# Reshaping a minibinder against ESAT-6

The starting design is an 80-residue, four-helix minibinder set against the Type VII secretion system protein ESAT-6 from Thermomonosporaceae.

Target: MAGVLFDNPFYAKLGQAVNGVRKDAIDLERMLNSSFDVAQRAQRDPSFHSSVDNQRRQLRWALLSIVQAAEDALRNTPTKVTAEEAVLGGKGPYGSPSPW

Starting design: SKEEVERLVYEEMIKQGYSEEEARAIVAIVRSARDNPNNPEDAFTPLKYLLFRKFKKRYPFFSDEAIDRIVEDAFKKVQQ

In silico complex, binder last:
Amino acid sequence: MAGVLFDNPFYAKLGQAVNGVRKDAIDLERMLNSSFDVAQRAQRDPSFHSSVDNQRRQLRWALLSIVQAAEDALRNTPTKVTAEEAVLGGKGPYGSPSPW
Amino acid sequence: SKEEVERLVYEEMIKQGYSEEEARAIVAIVRSARDNPNNPEDAFTPLKYLLFRKFKKRYPFFSDEAIDRIVEDAFKKVQQ
């Protein structure tokens, strides 16, 4: 049966993880903003407020970049694999073996 | 004071229902904003920890080593 391929079981697991990373990044940003709001109310110094505002921006950018990296890994994970690969747990991103 | 800001953040996170470990990591991020305003990378260690905890809780079928690799690889891209 040349050319018969099976669903990559690692792709489904990684896809669930990537969706979780998106949700977790949103939750973390909300948590960070709440904590930064408390900090800025506790210390009204304009220099401190500017430092916190800069950190909000940089951490938001870092969180978005992490989501992008996770999505890139998924995009580079095969959706189909051989029967042997499927039995072994699938195949990882960028040609790496799975699983972990 | 510095200690008062950190205490208020910690108490607010506990009040909102976060664990003591999560609250301590958030305080470390706030501390980094105060102590290292021009180097946001100081906040990456506690941020990685928060991501690891959320990822492990959501996907317990991944080993700790696998989750560490995913998180570290993502942060390597961010730091480049």
């Amino acid at each position: 049966m040349a050319g018969v391929l099976f669903d990559n079981p690692f792709y489904a697991k990684l896809g669930q993880a990537v969706n979780g990373v998106r949700k977790d990044a949103i939750d973390l940003e909300r948590m960070l903003n709440s904590s930064f709001d408390v900090a800025q109310r506790a210390q009204r110094d304009p220099s401190f407020h500017s430092s916190v505002d800069n950190q909000r921006r940089q951490l938001r950018w870092a969180l978005l970049s992490i989501v992008q990296a996770a999505e890139d890994a998924l995009r580079n994970t095969p959706t189909k694999v051989t029967a042997e690969e499927a039995v072994l747990g699938g195949k990882g991103p960028y040609g790496s073996p799975s699983p972990w | 004071s510095k200690e008062e800001v950190e205490r208020l953040v910690y108490e607010e996170m506990i009040k909102q229902g976060y664990s003591e470990e999560e609250a301590r990591a958030i305080v470390a991020i706030v501390r980094s904003a105060r102590d290292n305003p021009n180097n946001p990378e100081d906040a990456f260690t506690p941020l990685k920890y928060l991501l690891f905890r959320k990822f492990k809780k959501r996907y317990p079928f991944f080993s700790d080593e696998a989750i560490d690799r995913i998180v570290e690889d993502a942060f390597k891209k961010v730091q480049q």

Binder helices 1 and 2 cover the target from M31 to A39, with helix 2 reaching on to Q55. Helix 3 lies across target V21, L28 and L59, and helix 4 meets target A62 and I66. All structures and binding outcomes here come from a model; none was measured.

Each mutant is built on the running best. Target residues are marked as such, and the rest are the binder's.

## 1. I26K + S32R

In helix 2, I26 rests on target M31 and L32, while S32 grazes target Q55. Would this mutant lose its grip?

Result: Yes, its predicted grip loosens sharply. The model cannot place it reliably. A charge against nonpolar side chains is a plausible cause, though either substitution could be responsible.

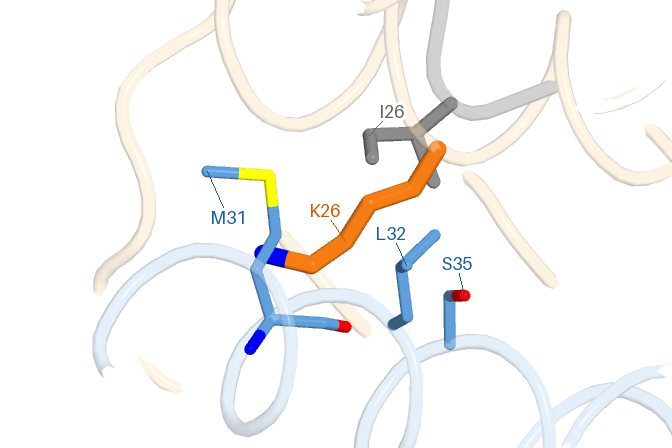
I26K overlaid on the earlier pose near target M31, L32 and S35, with the old side chain gray, the new one orange and target residues blue. In every panel, a dashed line is a polar contact in that particular model; a bond that most other predictions lack is treated as absent in the text.

## 2. Y18H + Y59F + A74V

Loop residue Y18 touches target M31, and Y59 hydrogen-bonds to the target backbone at Q16, A17 and G20. In helix 4, A74 meets target I66. Would these substitutions hurt binding?

Result: No, they should help, and this becomes the running best. H18 keeps its contact, F59 lies against target A17 and V21, and V74 adds target S65. Better nonpolar packing may outweigh the lost hydrogen bonds and a lost K77 salt bridge, but no substitution can be credited alone.

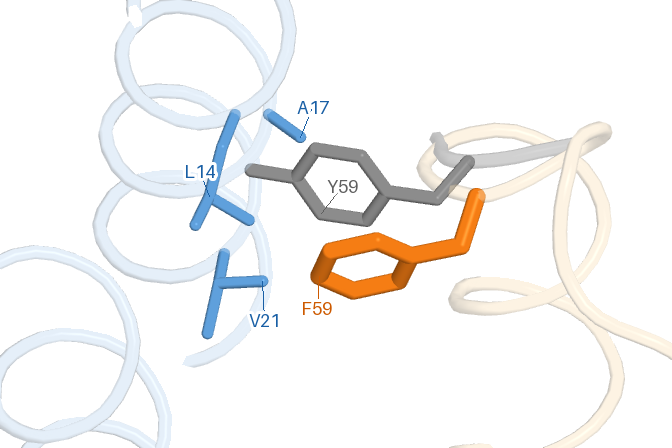
Y59F near target L14, A17 and V21, with the old binder overlaid on the new pose.

## 3. H18W + I26V + A43Y

H18 and I26 share target M31, I26 also touches target L32, and A43 in helix 3 faces target Q55 and L59. Is this a stronger or weaker binder?

Result: Weaker, by prediction. W18 reaches target D27 and Y43 hydrogen-bonds to target Q58, but V26 loses target L32. That lost packing, or crowding by the new rings, may be the cost.

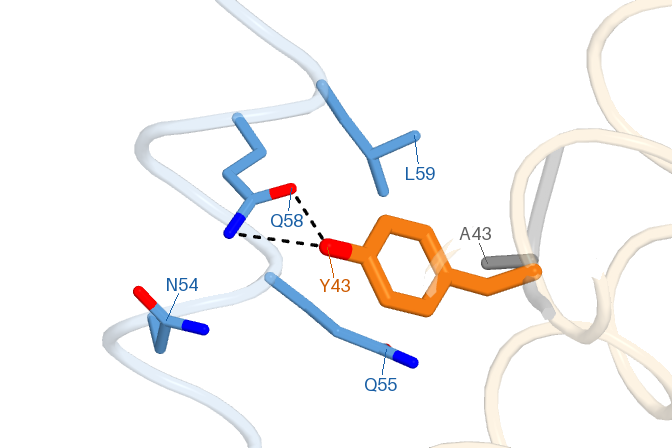
A43Y beside target N54, Q55, Q58 and L59.

## 4. I26E

Is replacing I26, which covers target M31 and L32, with glutamate harmful or helpful?

Result: Harmful in the model. E26 keeps both neighbors and hydrogen-bonds to target S35, while R34 loses its bond to target Q43. The new bond probably cannot repay the cost of burying a charge.

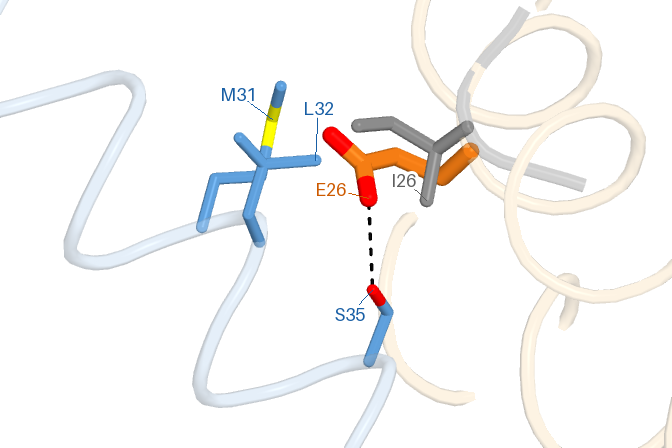
I26E beside target M31, L32 and S35.

## 5. L50K + F61Y

L50 in helix 3 leans on target L28, and loop residue F61 brushes target P99. How do these substitutions affect binding?

Result: Very negatively, the model predicts, and no dependable pose emerges. Lysine seems a poor partner for leucine, but its effect cannot be separated from the tyrosine's.

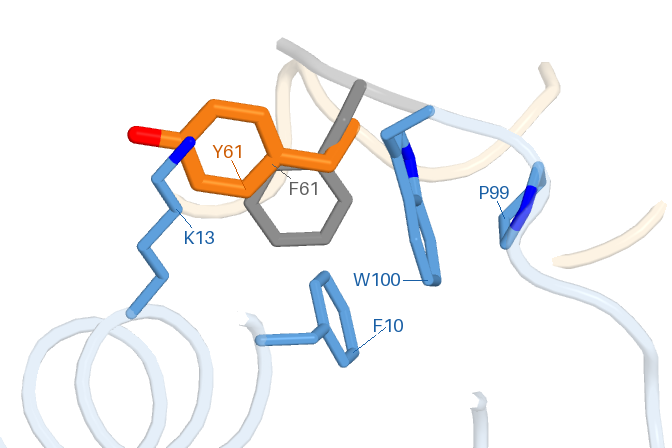
F61Y near target F10, K13, P99 and W100.

## 6. M13W + P37F + F59Y

M13 in helix 1 touches target M31 and S35, P37 skims target S51, and F59 covers target A17 and V21. Should we expect improvement?

Result: No, expect a steep decline. The model finds no convincing complex. The starting design accommodated Y59, so suspicion falls more on the bulk of W13 or the loss of a loop-stiffening proline.

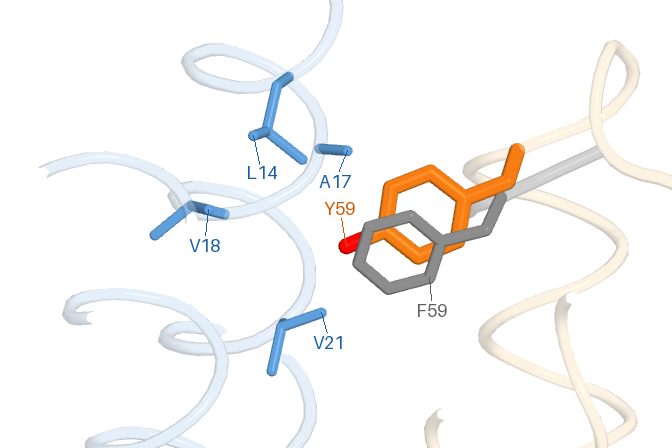
F59Y beside target L14, A17, V18 and V21.

## 7. V30Y

V30 in helix 2 sits against target F36. Would tyrosine here loosen the grip?

Result: Yes, a looser grip is predicted. Y30 reaches target A39 and F48 instead, and I29 also loses target F36. The ring seems too large, disturbing its neighbors' packing.

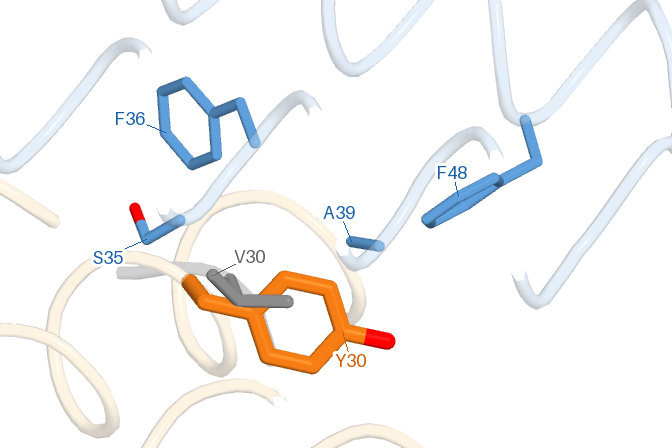
V30Y among target S35, F36, A39 and F48.

## 8. E12D + L51E + F62W

E12 touches target V38, L51 in helix 3 spans target L28 and I66, and F62 meets target P99. Would these substitutions hurt?

Result: Yes, they are predicted to hurt. D12 hydrogen-bonds to target S34 and W62 adds target W100, but positions 50 and 51 both lose target L28. The charge at this nonpolar spot is a likely contributor.

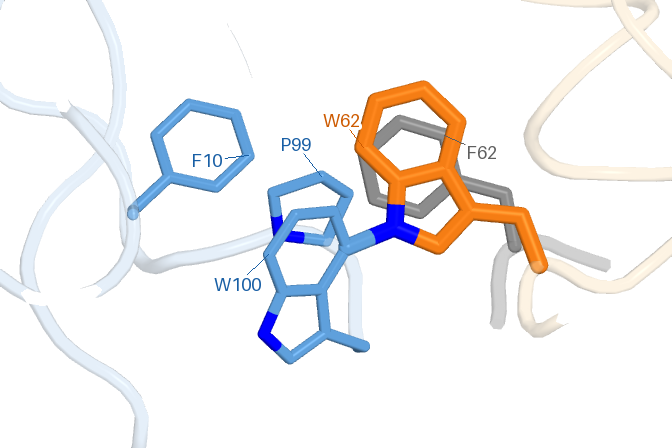
F62W near target F10, P99 and W100, with the old binder overlaid on the new pose.

## 9. A43V

A43 faces target Q55 and L59. Does valine make a stronger or weaker binder?

Result: Weaker, according to the model. V43 retains only target L59. With the tyrosine mutant also falling short, this position may have little spare room.

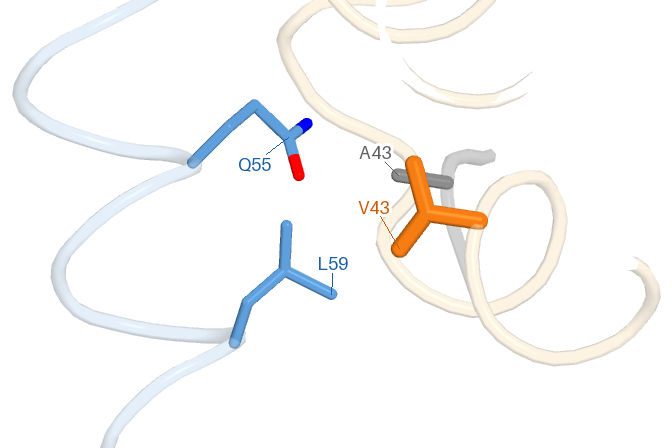
A43V beside target Q55 and L59.

## 10. I29L

I29 in helix 2 contacts target L32 and F36. Is leucine harmful or helpful?

Result: Helpful by prediction, and it joins the running best. L29 keeps target F36 and gains a hydrogen bond to target Q55 involving the backbone, while V30 shifts toward target A39 and F48. Leucine branches farther from the backbone, which may let the helix settle better.

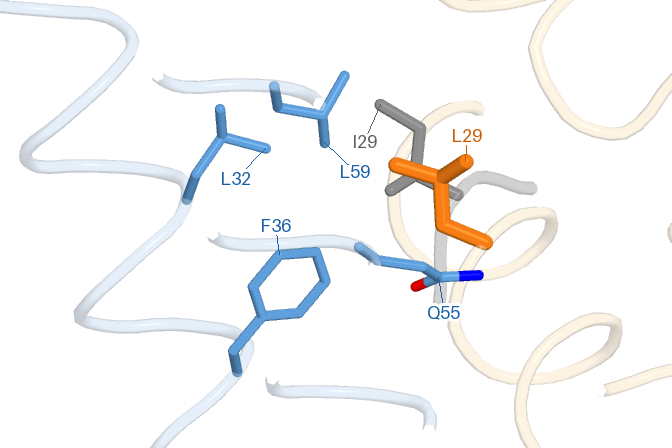
I29L among target L32, F36, Q55 and L59.

## 11. I26F + L50I

I26 lies on target M31 and L32, while L50 now only grazes target L28. How do these substitutions affect binding?

Result: Positively, in the model, and both are carried forward. F26 covers target M31, L32 and S35, L29 gains target L59, and I50 makes no lasting contact. A broad, uncharged ring probably suits this patch, though F26 is not tested alone.

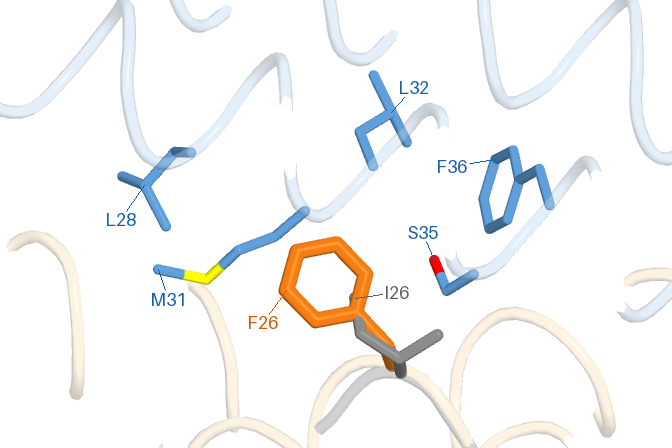
I26F among target L28, M31, L32, S35 and F36.

## 12. H18A + E22A + V74T

H18 and E22 both touch target M31, and V74 meets target A62, S65 and I66. Should we expect improvement?

Result: No, expect a decline. A18 and T74 keep their partners, but A22 and F26 both lose target M31. Thinner coverage of that methionine may matter, as may threonine's hydroxyl in a largely nonpolar site.

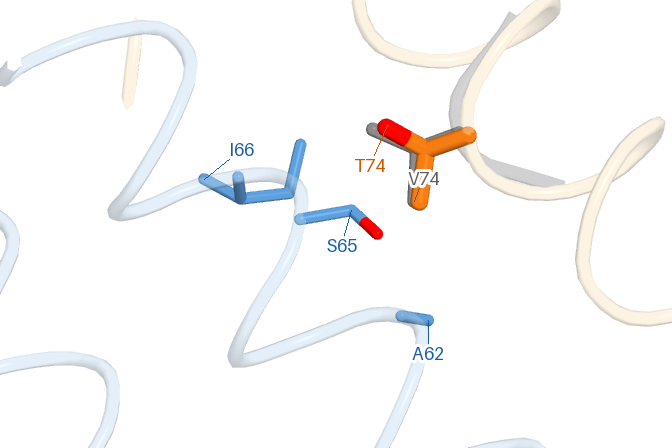
V74T beside target A62, S65 and I66.

## 13. V5A + K54R + F61W

V5 touches target A39 and A42, K54 lies along target D24 and L28, and F61 meets target L14. Would this mutant lose its grip?

Result: Yes, the computed grip loosens. R54 forms salt bridges with target D24 and D27, and W61 spreads across target F10 to A17. However, A5 hardly reaches the target and L29 loses its hydrogen bond, losses that may outweigh the gains.

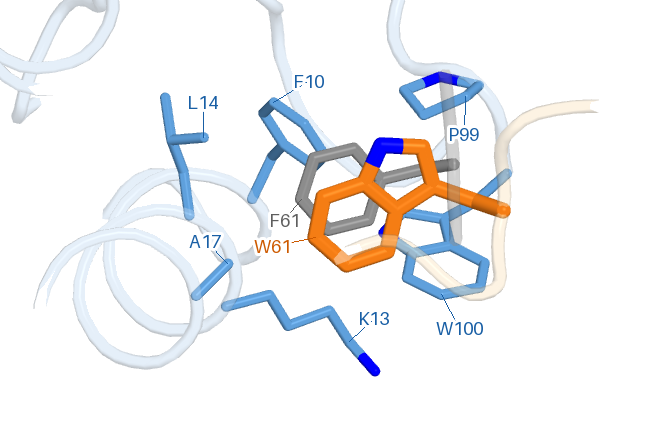
F61W among target F10, K13, L14, A17, P99 and W100.

## 14. M13Q + A33L

M13 rests on target S34 and S35. A33 in helix 2 nestles against target S51 and V52, with a backbone hydrogen bond to S51. Would these substitutions hurt?

Result: Yes, badly, the model predicts. Q13 hydrogen-bonds to target M31, S34 and S35, and L33 reaches target F36 and Q55. But the backbone bonds at 29 and 33 vanish, suggesting that leucine displaces helix 2.

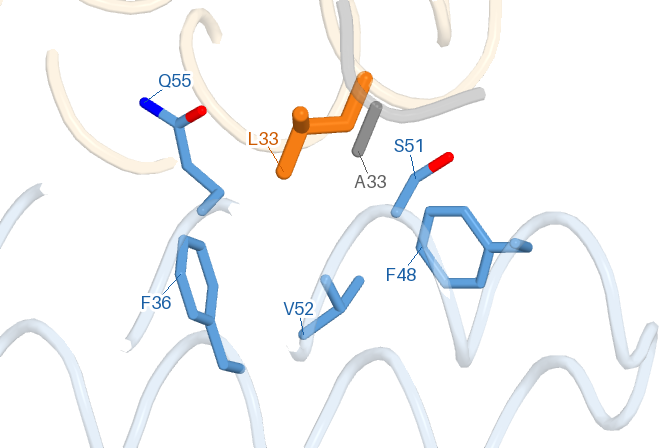
A33L among target F36, F48, S51, V52 and Q55.

## 15. H18K + K77Q

H18 touches target M31, and K77 in helix 4 lies against target W61. Is this a stronger or weaker binder?

Result: Much weaker, by prediction. K18 gains a salt bridge to target D27, but Q77 lets go, and F55 and F59 lose target A70. Lost packing may contribute, though the contacts do not clearly explain so large a drop.

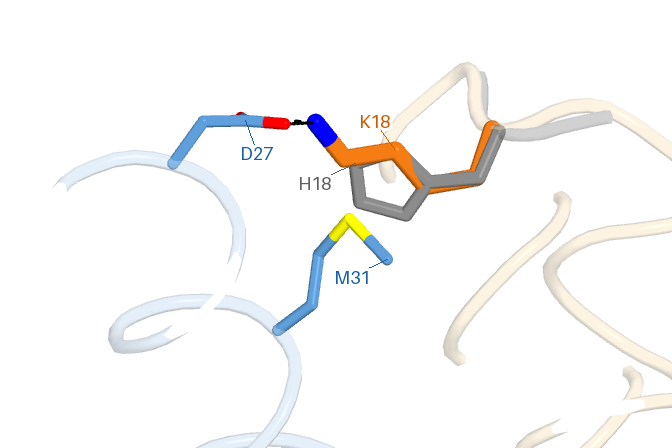
H18K beside target D27 and M31.

## 16. Q16Y + A33S

Q16 in helix 1 hydrogen-bonds to target S34, and A33 fits against target S51 and V52. Is this pair harmful or helpful?

Result: Very harmful in the model. Y16 gives up its hydrogen bond. S33 keeps alanine's contacts and bonds to target Q55, while L29 loses its own bond there. Either disruption could contribute.

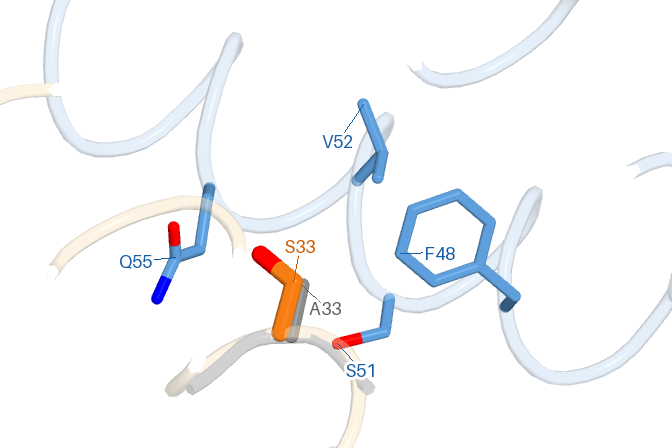
A33S among target F48, S51, V52 and Q55.

## 17. L29I + A33L

L29 contacts target F36, Q55 and L59, and A33 sits against target S51 and V52. How do these substitutions affect binding?

Result: Negatively, the model predicts. I29 retains only target F36, L33 leaves target S51, and both lose their backbone bonds. This fits the earlier preference for leucine at 29.

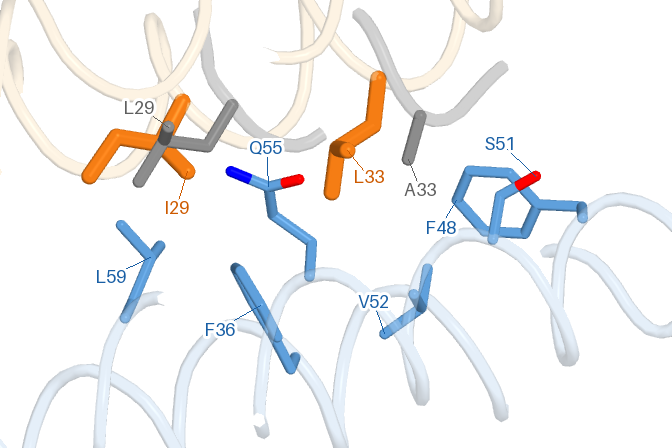
A33L and L29I among target F36, F48, S51, V52, Q55 and L59.

## 18. A33L

A33 lies close to target S51 and V52. Should we expect leucine alone to improve the binder?

Result: No, expect a decline. L33 adds target F48 and Q55 but loses the backbone bond to target S51, so close approach seems to matter more than bulk. The steeper fall in mutant 14 suggests that M13Q adds a cost there.

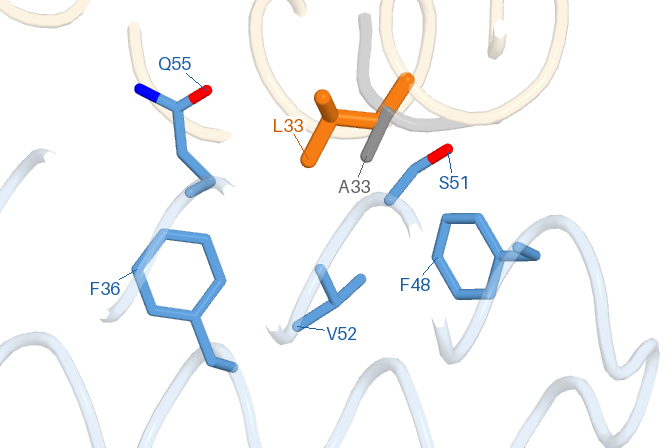
A33L alone among target F36, F48, S51, V52 and Q55.

## What this target wants

The overall best is mutant 11, carrying Y18H + I26F + I29L + L50I + Y59F + A74V. It is predicted to bind far better than the start, with a confidently modelled interface.

Final design: SKEEVERLVYEEMIKQGHSEEEARAFVALVRSARDNPNNPEDAFTPLKYILFRKFKKRFPFFSDEAIDRIVEDVFKKVQQ

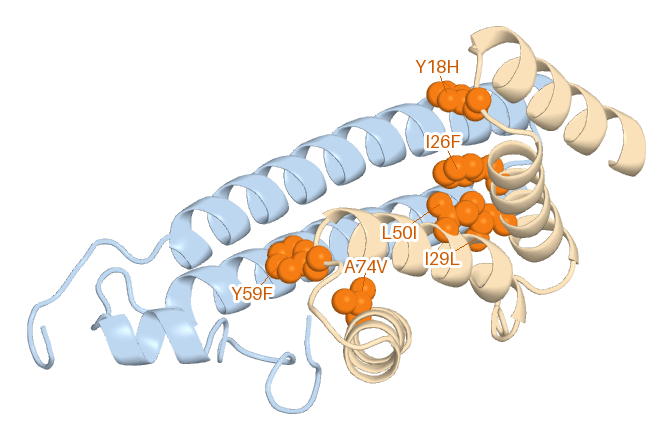
The final complex, with the target pale blue, the binder pale orange and side chains changed from the start as orange spheres.

The predictions favor a nonpolar, closely fitted helix 2: phenylalanine at 26 over target M31 and L32, leucine at 29 and a compact valine at 30 against target F36, and alanine at 33 beside target S51. Position 43 also does best as alanine.

Around that core, with less direct evidence, they favor L51 on target L28, aromatic F55 and F59 on target V21 and A70, and V74 on target I66. M13 and H18 flank the core, while Q16 and R58 make polar links to target S34 and D24.

The predictions argue against charge at 26, and more tentatively at 50 and 51, and against extra bulk at 30, 33 and 43. New hydrogen bonds and salt bridges repeatedly fail to rescue mutants that disturb the existing fit.